# Designing a minibinder for UPF0102 protein GTQ34_11780

The target is UPF0102 protein GTQ34_11780: MAKHNEFGTIGEQMAADFLYKKGYRILVKNYRYQHAEVDLIAQQGDVLAIVEVKSRTNSFLEDISSTVNRKKMRLLTLAADNFVQEKNLDVNVRFDVITIIKDMDQYKIEHLEDAFYHF

The starting binder is: MRRELAERLKARGEALLARIDREDPDLPLPAVGVMYFALFRFQQAIFRNRDLSAEVLERIYRDYVRELARLRAAARRALRARRRAARQ

Structure prediction before any mutation:
């Protein structure tokens, strides 16, 4: 399913705005390294959050298939390592999931910090 | 330079977990997540110490290998427990 639909792009912006309001600085959107892709990389203090954004729409097939799995964990780890090395950062990396749920005319945003430990 | 060794050890560490991932495809996802976090901590430890002695870098690698073996054993125990619960 195409990640570039208009709702997916809106979801990423909503997640970025949500993190900004929580005190994060958004460093990069849609970071790519080899076959890995990270939706958002944001920083608050010495924490660098590597964020996967999950947008749920009326299209159940796309939303259902966006779960974090072993392949995604490997790819996020690869991308995070390269980003930290490329920028020569001295930070504590955290892997997060932000879920954006559209219900009628409303959006609900859930931020799961340290997502690898919650599975 | 020590960076060549650091890069080799990082690649070796990644390959080790990739092999475990292939050999144990049914491990519970939470346990796999813990192993990937261990890989990341190892990669960061190598990066932070990349200019130190080969002895330090090799020690970091050996500690990671030991931790990963322990986590793998725990993951296999969790899988067995989950399978027993599913049969009951």
């Amino acid at each position: 399913m195409a990640k570039h639909n208009e709702f997916g792009t809106i979801g990423e912006q909503m997640a970025a705005d949500f993190l900004y309001k929580k005190g994060y600085r958004i460093l990069v959107k849609n970071y790519r390294y080899q076959h890995a892709e990270v939706d958002l990389i944001a920083q608050q203090g010495d924490v660098l959050a590597i964020v996967e954004v999950k947008s749920r729409t009326n299209s159940f097939l796309e939303d259902i298939s966006s779960t974090v799995n072993r392949k995604k964990m490997r790819l996020l780890t690869l991308a995070a390592d390269n980003f930290v090395q490329e920028k020569n950062l001295d930070v504590n990396v955290r892997f997060d999931v932000i879920t954006i749920i559209k219900d009628m005319d409303q959006y609900k945003i859930e931020h799961l910090e340290d997502a690898f430990y919650h599975f | 330079m020590r960076r060549e060794l650091a890069e080799r050890l990082k690649a070796r560490g990644e390959a080790l977990l990739a092999r475990i991932d292939r050999e144990d495809p049914d491990l519970p996802l939470p346990a796999v997540g813990v192993m990937y976090f261990a890989l990341f901590r190892f990669q960061q430890a190598i990066f932070r110490n990349r200019d130190l002695s080969a002895e330090v870098l090799e020690r970091i690698y050996r500690d990671y290998v030991r931790e990963l073996a322990r986590l793998r054993a725990a993951a296999r125990r969790a899988l067995r427990a989950r399978r027993r619960a599913a049969r009951q």

Every structure and binding change below is a computational prediction, unconfirmed by measurement.

Round 1. The variant with L27W, Y36D and R50Y shows a loss in predicted affinity. Two mutations sit in binder loops, while Y36D puts an acid on helix 2. Neither this variant nor the start can be placed reliably on the target, so contacts offer no explanation.

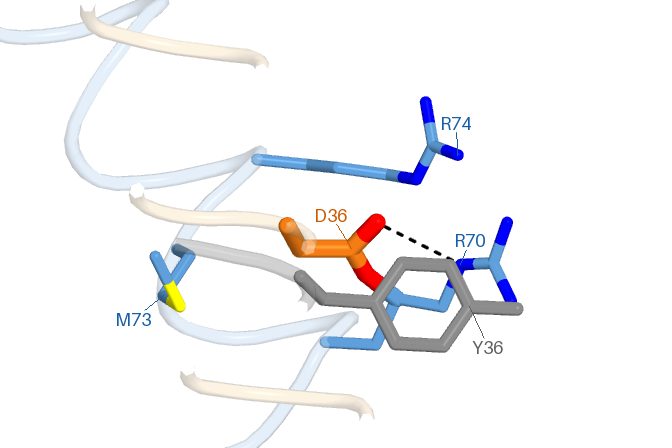
Y36D near target Arg70, Met73 and Arg74, with the old binder overlaid on the new pose (old side chain gray, new orange, target residues blue). The close-ups each come from a single predicted structure, whose polar contacts are dashed; the text goes by what most predictions agree on, which may be fewer bonds.

Round 2. Under L27Q and V32L, predicted affinity moves downward. The binder's loop position 27 turns polar and position 32 on helix 2 grows, but there is still no dependable complex to interpret.

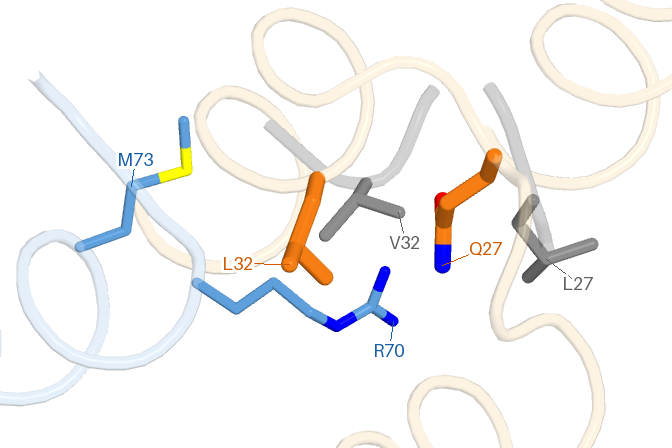
V32L and L27Q beside target Arg70 and Met73.

Round 3. With Q43R, F47Y and R87G, the binder is expected to bind about as strongly as the start. These changes to helices 2 and 3 leave its placement uncertain, and the start remains the best design so far.

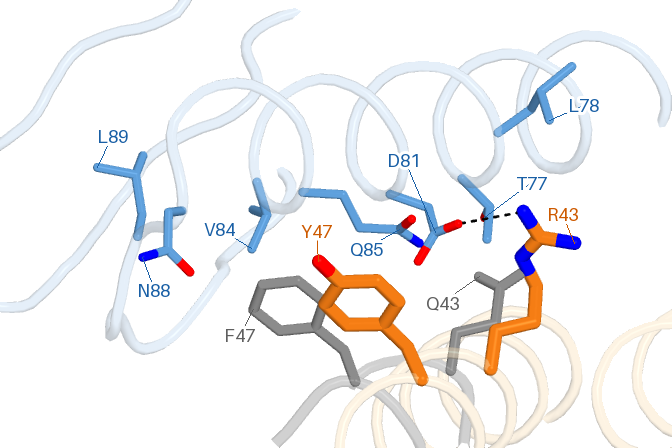
Q43R and F47Y near target Leu78, Asp81, Val84 and Gln85.

Round 4. The E14D, F37M and Q43R mutant looks like a large improvement in predicted binding, and all three mutations carry forward. A credible complex appears: on binder helix 2, flexible Met37 rests against target Phe95, Phe116 and Tyr117, while Arg43 forms a salt bridge with target Asp81. Asp14, on helix 1, makes no consistent contact. Q43R brought no gain with its round 3 companions, so it probably isn't the whole explanation.

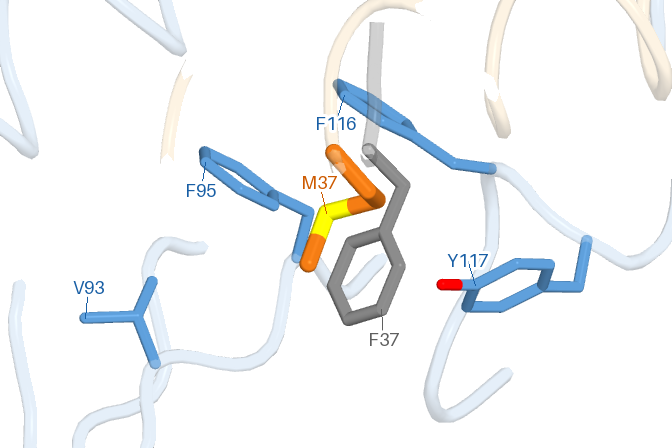
F37M among target Val93, Phe95, Phe116 and Tyr117.

Round 5. For Y36F and R48K, both on helix 2, the computed call is worse. The binder's ring at 36 still meets target Met73 and Arg74 without its hydroxyl, and Lys48 only grazes target Asp90. Binder Leu29 and Val32 lose their respective contacts with target Arg70 and Met73, which may explain the drop.

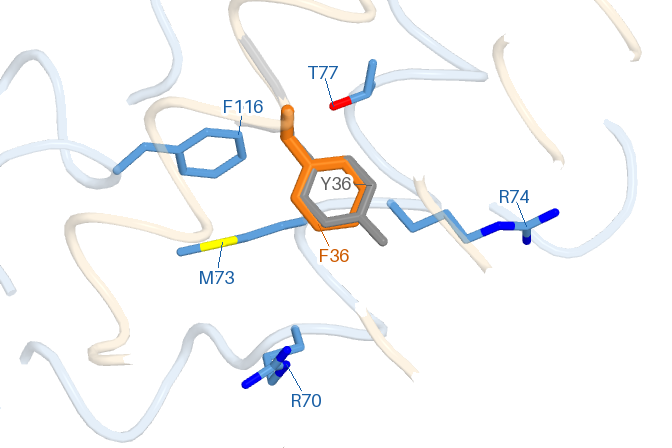
Y36F beside target Met73, Arg74 and Thr77.

Round 6. Pairing Y36F with R48L pushes predicted binding sharply downward. Binder Phe36 keeps its neighbors, and Leu48 brushes target Leu89 and Asp90. Elsewhere, binder Val32 leaves target Met73, Phe40 leaves target Thr77, and Gln44 shifts its hydrogen bond from target Asp81 to the Val91 backbone. Two losses cast suspicion on Y36F, though it is never tested alone.

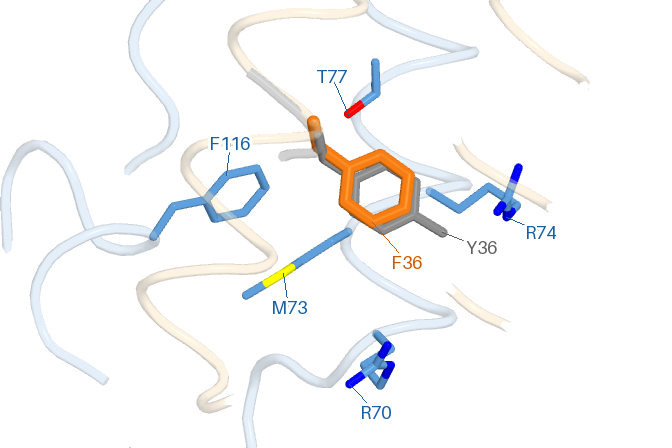
Y36F with target Arg70, Met73, Arg74 and Phe116.

Round 7. The G33I, R41D and Q44K variant shows a large loss in predicted affinity, and its placement becomes uncertain. Binder Gly33 lay just within reach of target Met73 and Phe116, so a branched isoleucine may crowd that spot. Reversing a charge near target Tyr117 and replacing the glutamine bonded to target Asp81 could also contribute.

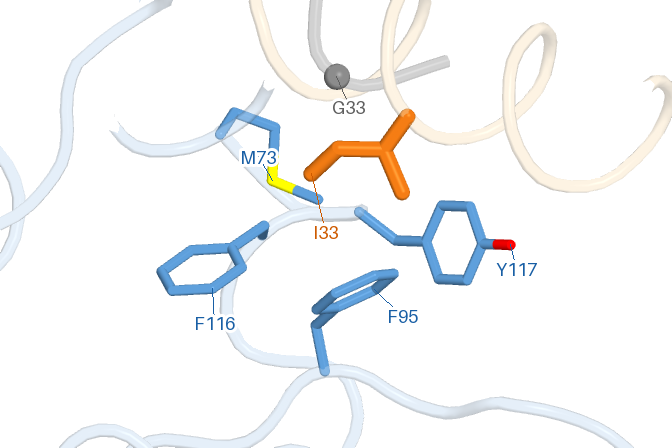
G33I near target Met73, Phe95, Phe116 and Tyr117.

Round 8. Under L29F and M37R, modelled affinity moves downward. Early in helix 2, Phe29 keeps the leucine's contact with target Ser65 but exchanges Arg70 for Val68, Met73 and Phe119. Binder Arg37 gains a salt bridge to target Asp114 and a hydrogen bond to Tyr117, while giving up Phe95 and Phe116. The new contacts may not repay the lost ones.

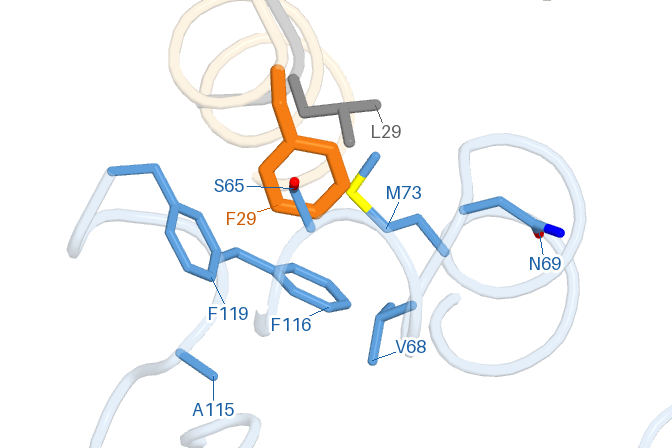
L29F among target Ser65, Val68, Met73 and Phe119.

Round 9. With Q44R and F47R, the binder is predicted to bind more weakly than the best design so far. Binder position 44 leaves target Asp81 and Val84 for a salt bridge with Asp90 and a hydrogen bond to Asn92. At 47, a ring resting on target Gln85 becomes an arginine that only skims Val84 and Leu89. This end of helix 2 seems better served by its earlier partners.

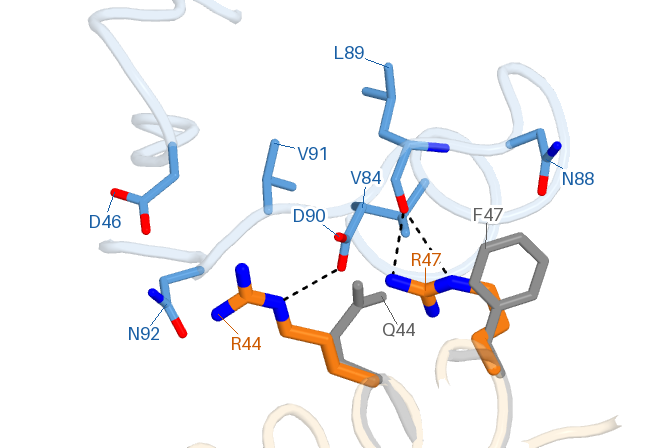
Q44R and F47R near target Val84, Leu89, Asp90 and Asn92, with the old binder overlaid on the new pose.

Round 10. The P30N and Q44N mutant looks like a big step backward in the prediction, with no trustworthy complex. Binder Pro30 had rested against target Phe119, a nonpolar contact that asparagine is poorly suited to replace. The shorter amide at 44 may also fail to reach target Asp81.

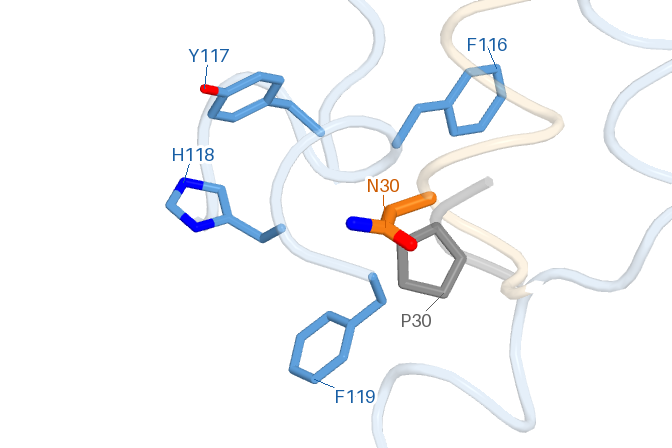
P30N near target Phe116, Tyr117 and Phe119.

Round 11. For M37K and F47Y, the computed call is no real difference, so neither is kept. Like arginine before it, binder Lys37 trades target Phe95 and Phe116 for polar bonds to Asp114 and Tyr117. Binder Tyr47 stays against target Gln85 and adds a hydrogen bond to its backbone. Both mutations may be neutral, or their effects may cancel.

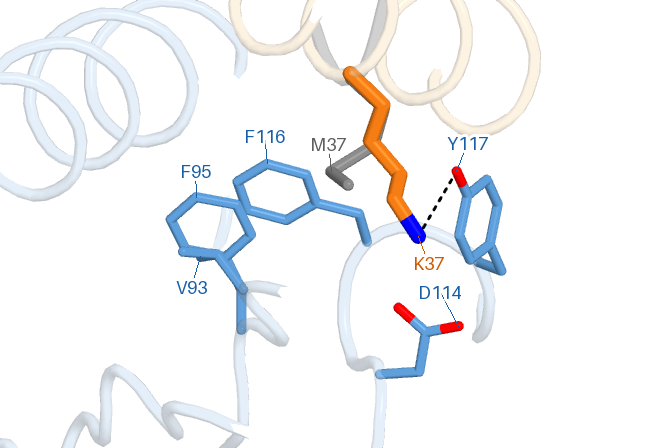
M37K with target Phe95, Asp114, Phe116 and Tyr117.

Round 12. Together, K10R, L29F and F47D push predicted binding far downward, leaving no reliable contacts to read. Binder Lys10, on helix 1, had only grazed target Gln85. Likelier causes are the added bulk at 29 or the swap of the ring at 47, which lay against Gln85, for a short acid.

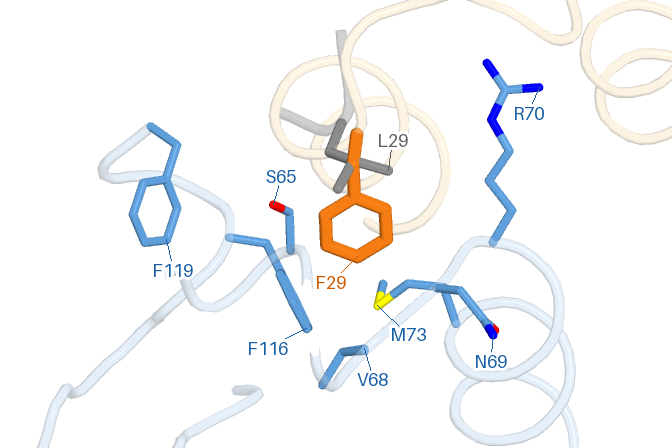
L29F near target Ser65, Arg70, Met73 and Phe119.

Round 13. The G33A and Q44H variant gives a loss in predicted affinity. Binder Ala33 makes fuller contact with target Met73 and Phe116 than glycine did. His44, however, loses the hydrogen bond to target Asp81 and only brushes Val84, which may outweigh the closer fit at 33.

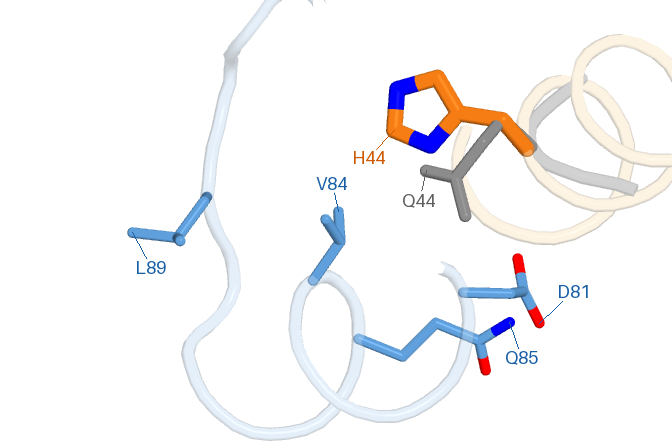
Q44H beside target Asp81, Val84, Gln85 and Leu89.

Round 14. Under Y36E and F40I, computed affinity moves downward. Binder Glu36 adds a salt bridge to target Arg74 and a hydrogen bond to Thr77, and helix 1 gains contacts too. Against that, Ile40 lacks the phenylalanine's contact with target Ala80, and binder Gln44 loses its bond to target Asp81. Extra polar bonds apparently don't make up for removing two aromatic rings.

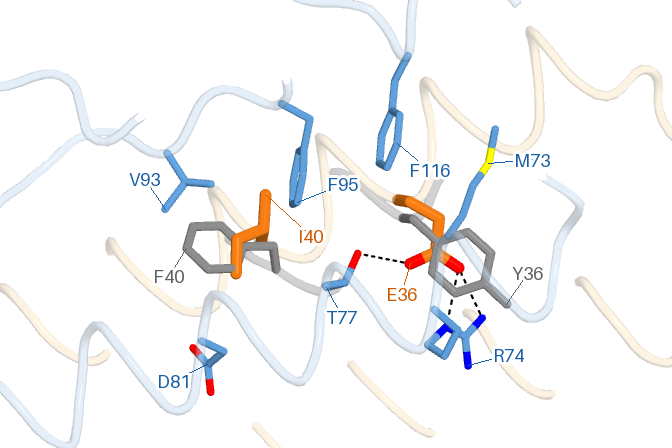
F40I and Y36E with target Met73, Arg74, Thr77, Asp81 and Val93.

Round 15. With L29F, P30V and R43K, the binder is expected to bind far more weakly than the best design so far. Binder Phe29 spreads across more of the target, and Val30 still meets target Phe119. Lys43 keeps the positive charge but loses the salt bridge to target Asp81, and binder Gln44 loses its bond there too. That may be the main cost, despite a new bridge from binder Arg48 to target Asp90.

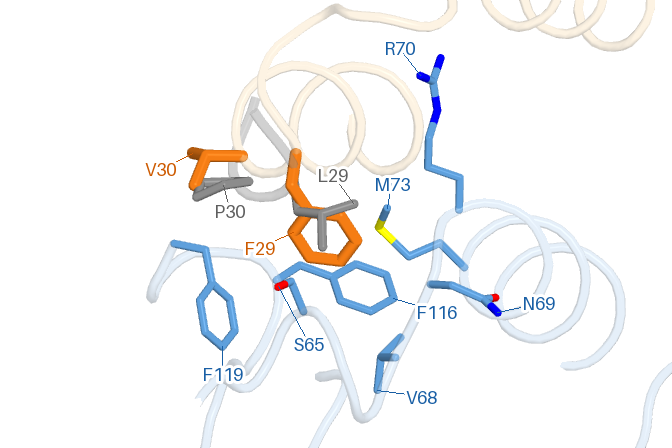
L29F and P30V near target Val68, Arg70, Met73 and Phe119.

Round 16. The D21N and F40L mutant looks like an improvement in predicted binding, and both mutations carry forward. Binder Leu40 keeps target Thr77, Asp81 and Val93 and exchanges Ala80 for Phe95, perhaps a better hydrophobic fit. On helix 1, Asn21 replaces a salt bridge to target Arg70 with a hydrogen bond. Binder Gln44 again loses its bond to target Asp81, so that bond is evidently dispensable here.

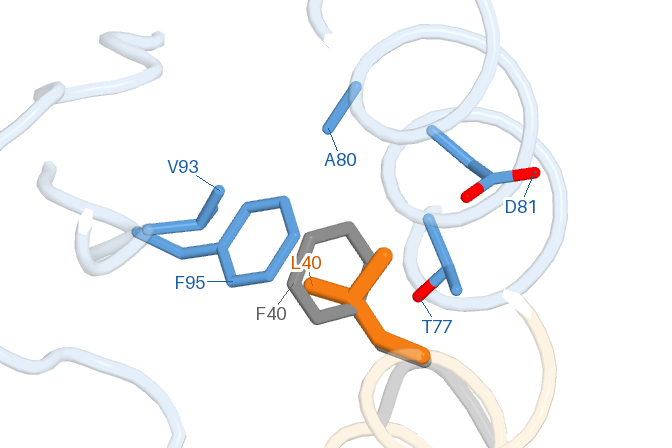
F40L among target Thr77, Ala80, Asp81, Val93 and Phe95.

Round 17. For L27R and V34T, the computed call is far worse, and the binder's placement is no longer clear. Loop residue Leu27 had bonded to target Arg70 through its backbone, so arginine there could bring like charges together. Threonine also adds polarity where binder Val34 leaned on target Tyr117.

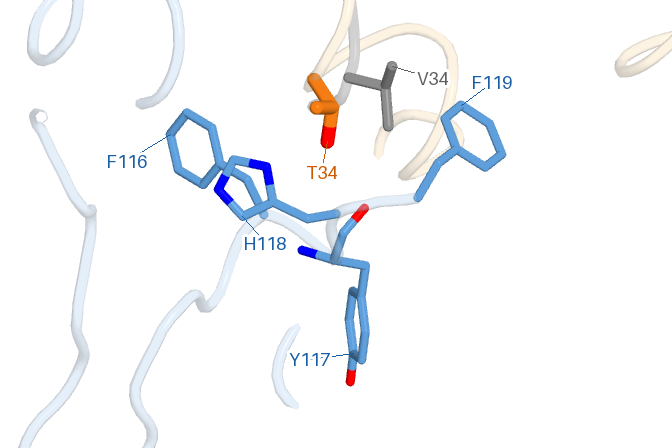
V34T near target Phe116, Tyr117 and Phe119, with the variant overlaid on the earlier design's pose.

Round 18. Together, A18Q and F47Y push predicted binding upward, and both are kept. On helix 1, Gln18 reaches target Arg74, where the short alanine had no lasting contact. Binder Tyr47 stays against target Gln85, and Tyr36 picks up target Phe116. F47Y appeared in two neutral rounds, which points toward Gln18 without proving it.

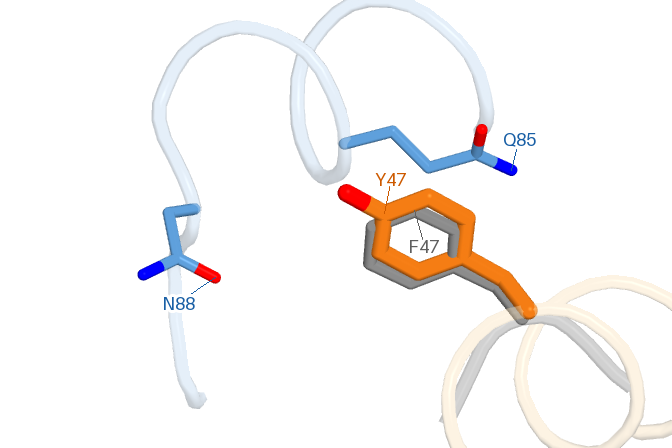
F47Y beside target Gln85 and Asn88.

Round 19. The L29E and L40F variant shows a large loss in predicted affinity. Binder Glu29 gains a salt bridge to target Arg70 but abandons the leucine's hydrophobic contacts with Met73 and Phe119. Restoring Phe40 gives up target Phe95, and binder Arg43 slips off target Leu78. Lost packing is the likely cost, even though binder Gln44 regains its bond to target Asp81.

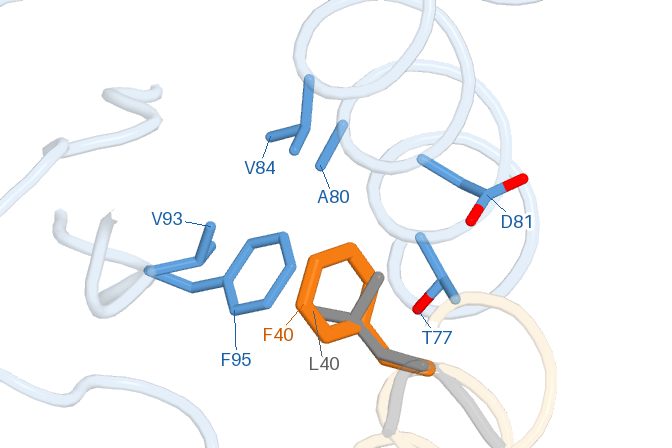
L40F among target Thr77, Ala80, Asp81, Val93 and Phe95.

The best design overall comes from round 18 and is predicted to bind far better than the start. It carries E14D, A18Q, D21N, F37M, F40L, Q43R and F47Y: MRRELAERLKARGDALLQRINREDPDLPLPAVGVMYMALLRFRQAIYRNRDLSAEVLERIYRDYVRELARLRAAARRALRARRRAARQ

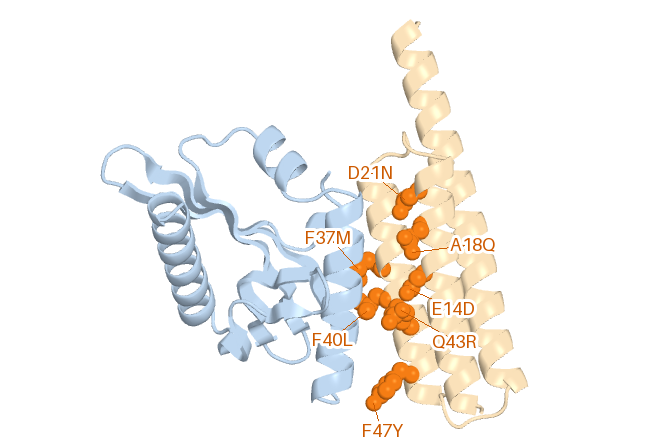
The whole final complex, with the target pale blue, the binder pale orange and side chains that differ from the start as orange spheres.

For this target, the predictions favor a largely hydrophobic face on binder helix 2. Leu29, Pro30 and Val32 cover target Met73 and Phe119, while Val34, Met37 and Leu40 meet the patch formed by target Val93, Phe95, Phe116 and Tyr117. They also favor tyrosine at 36, against target Met73 and Arg74, and an aromatic ring at 47, against target Gln85. Around that core, they favor arginine at 43 for target Asp81, neutral amides at 18 and 21 for target Arg74 and Arg70, and a binder loop whose backbone bonds to Arg70.

Because mutations always came in groups, the cautions are inferences. The predictions lean against phenylalanine or an acid at binder position 29, bulk at 33, polar residues at 30 and 34, charge at 47, and replacing Leu27, Tyr36 or Gln44. They give no reward for trading hydrophobic packing for a new salt bridge.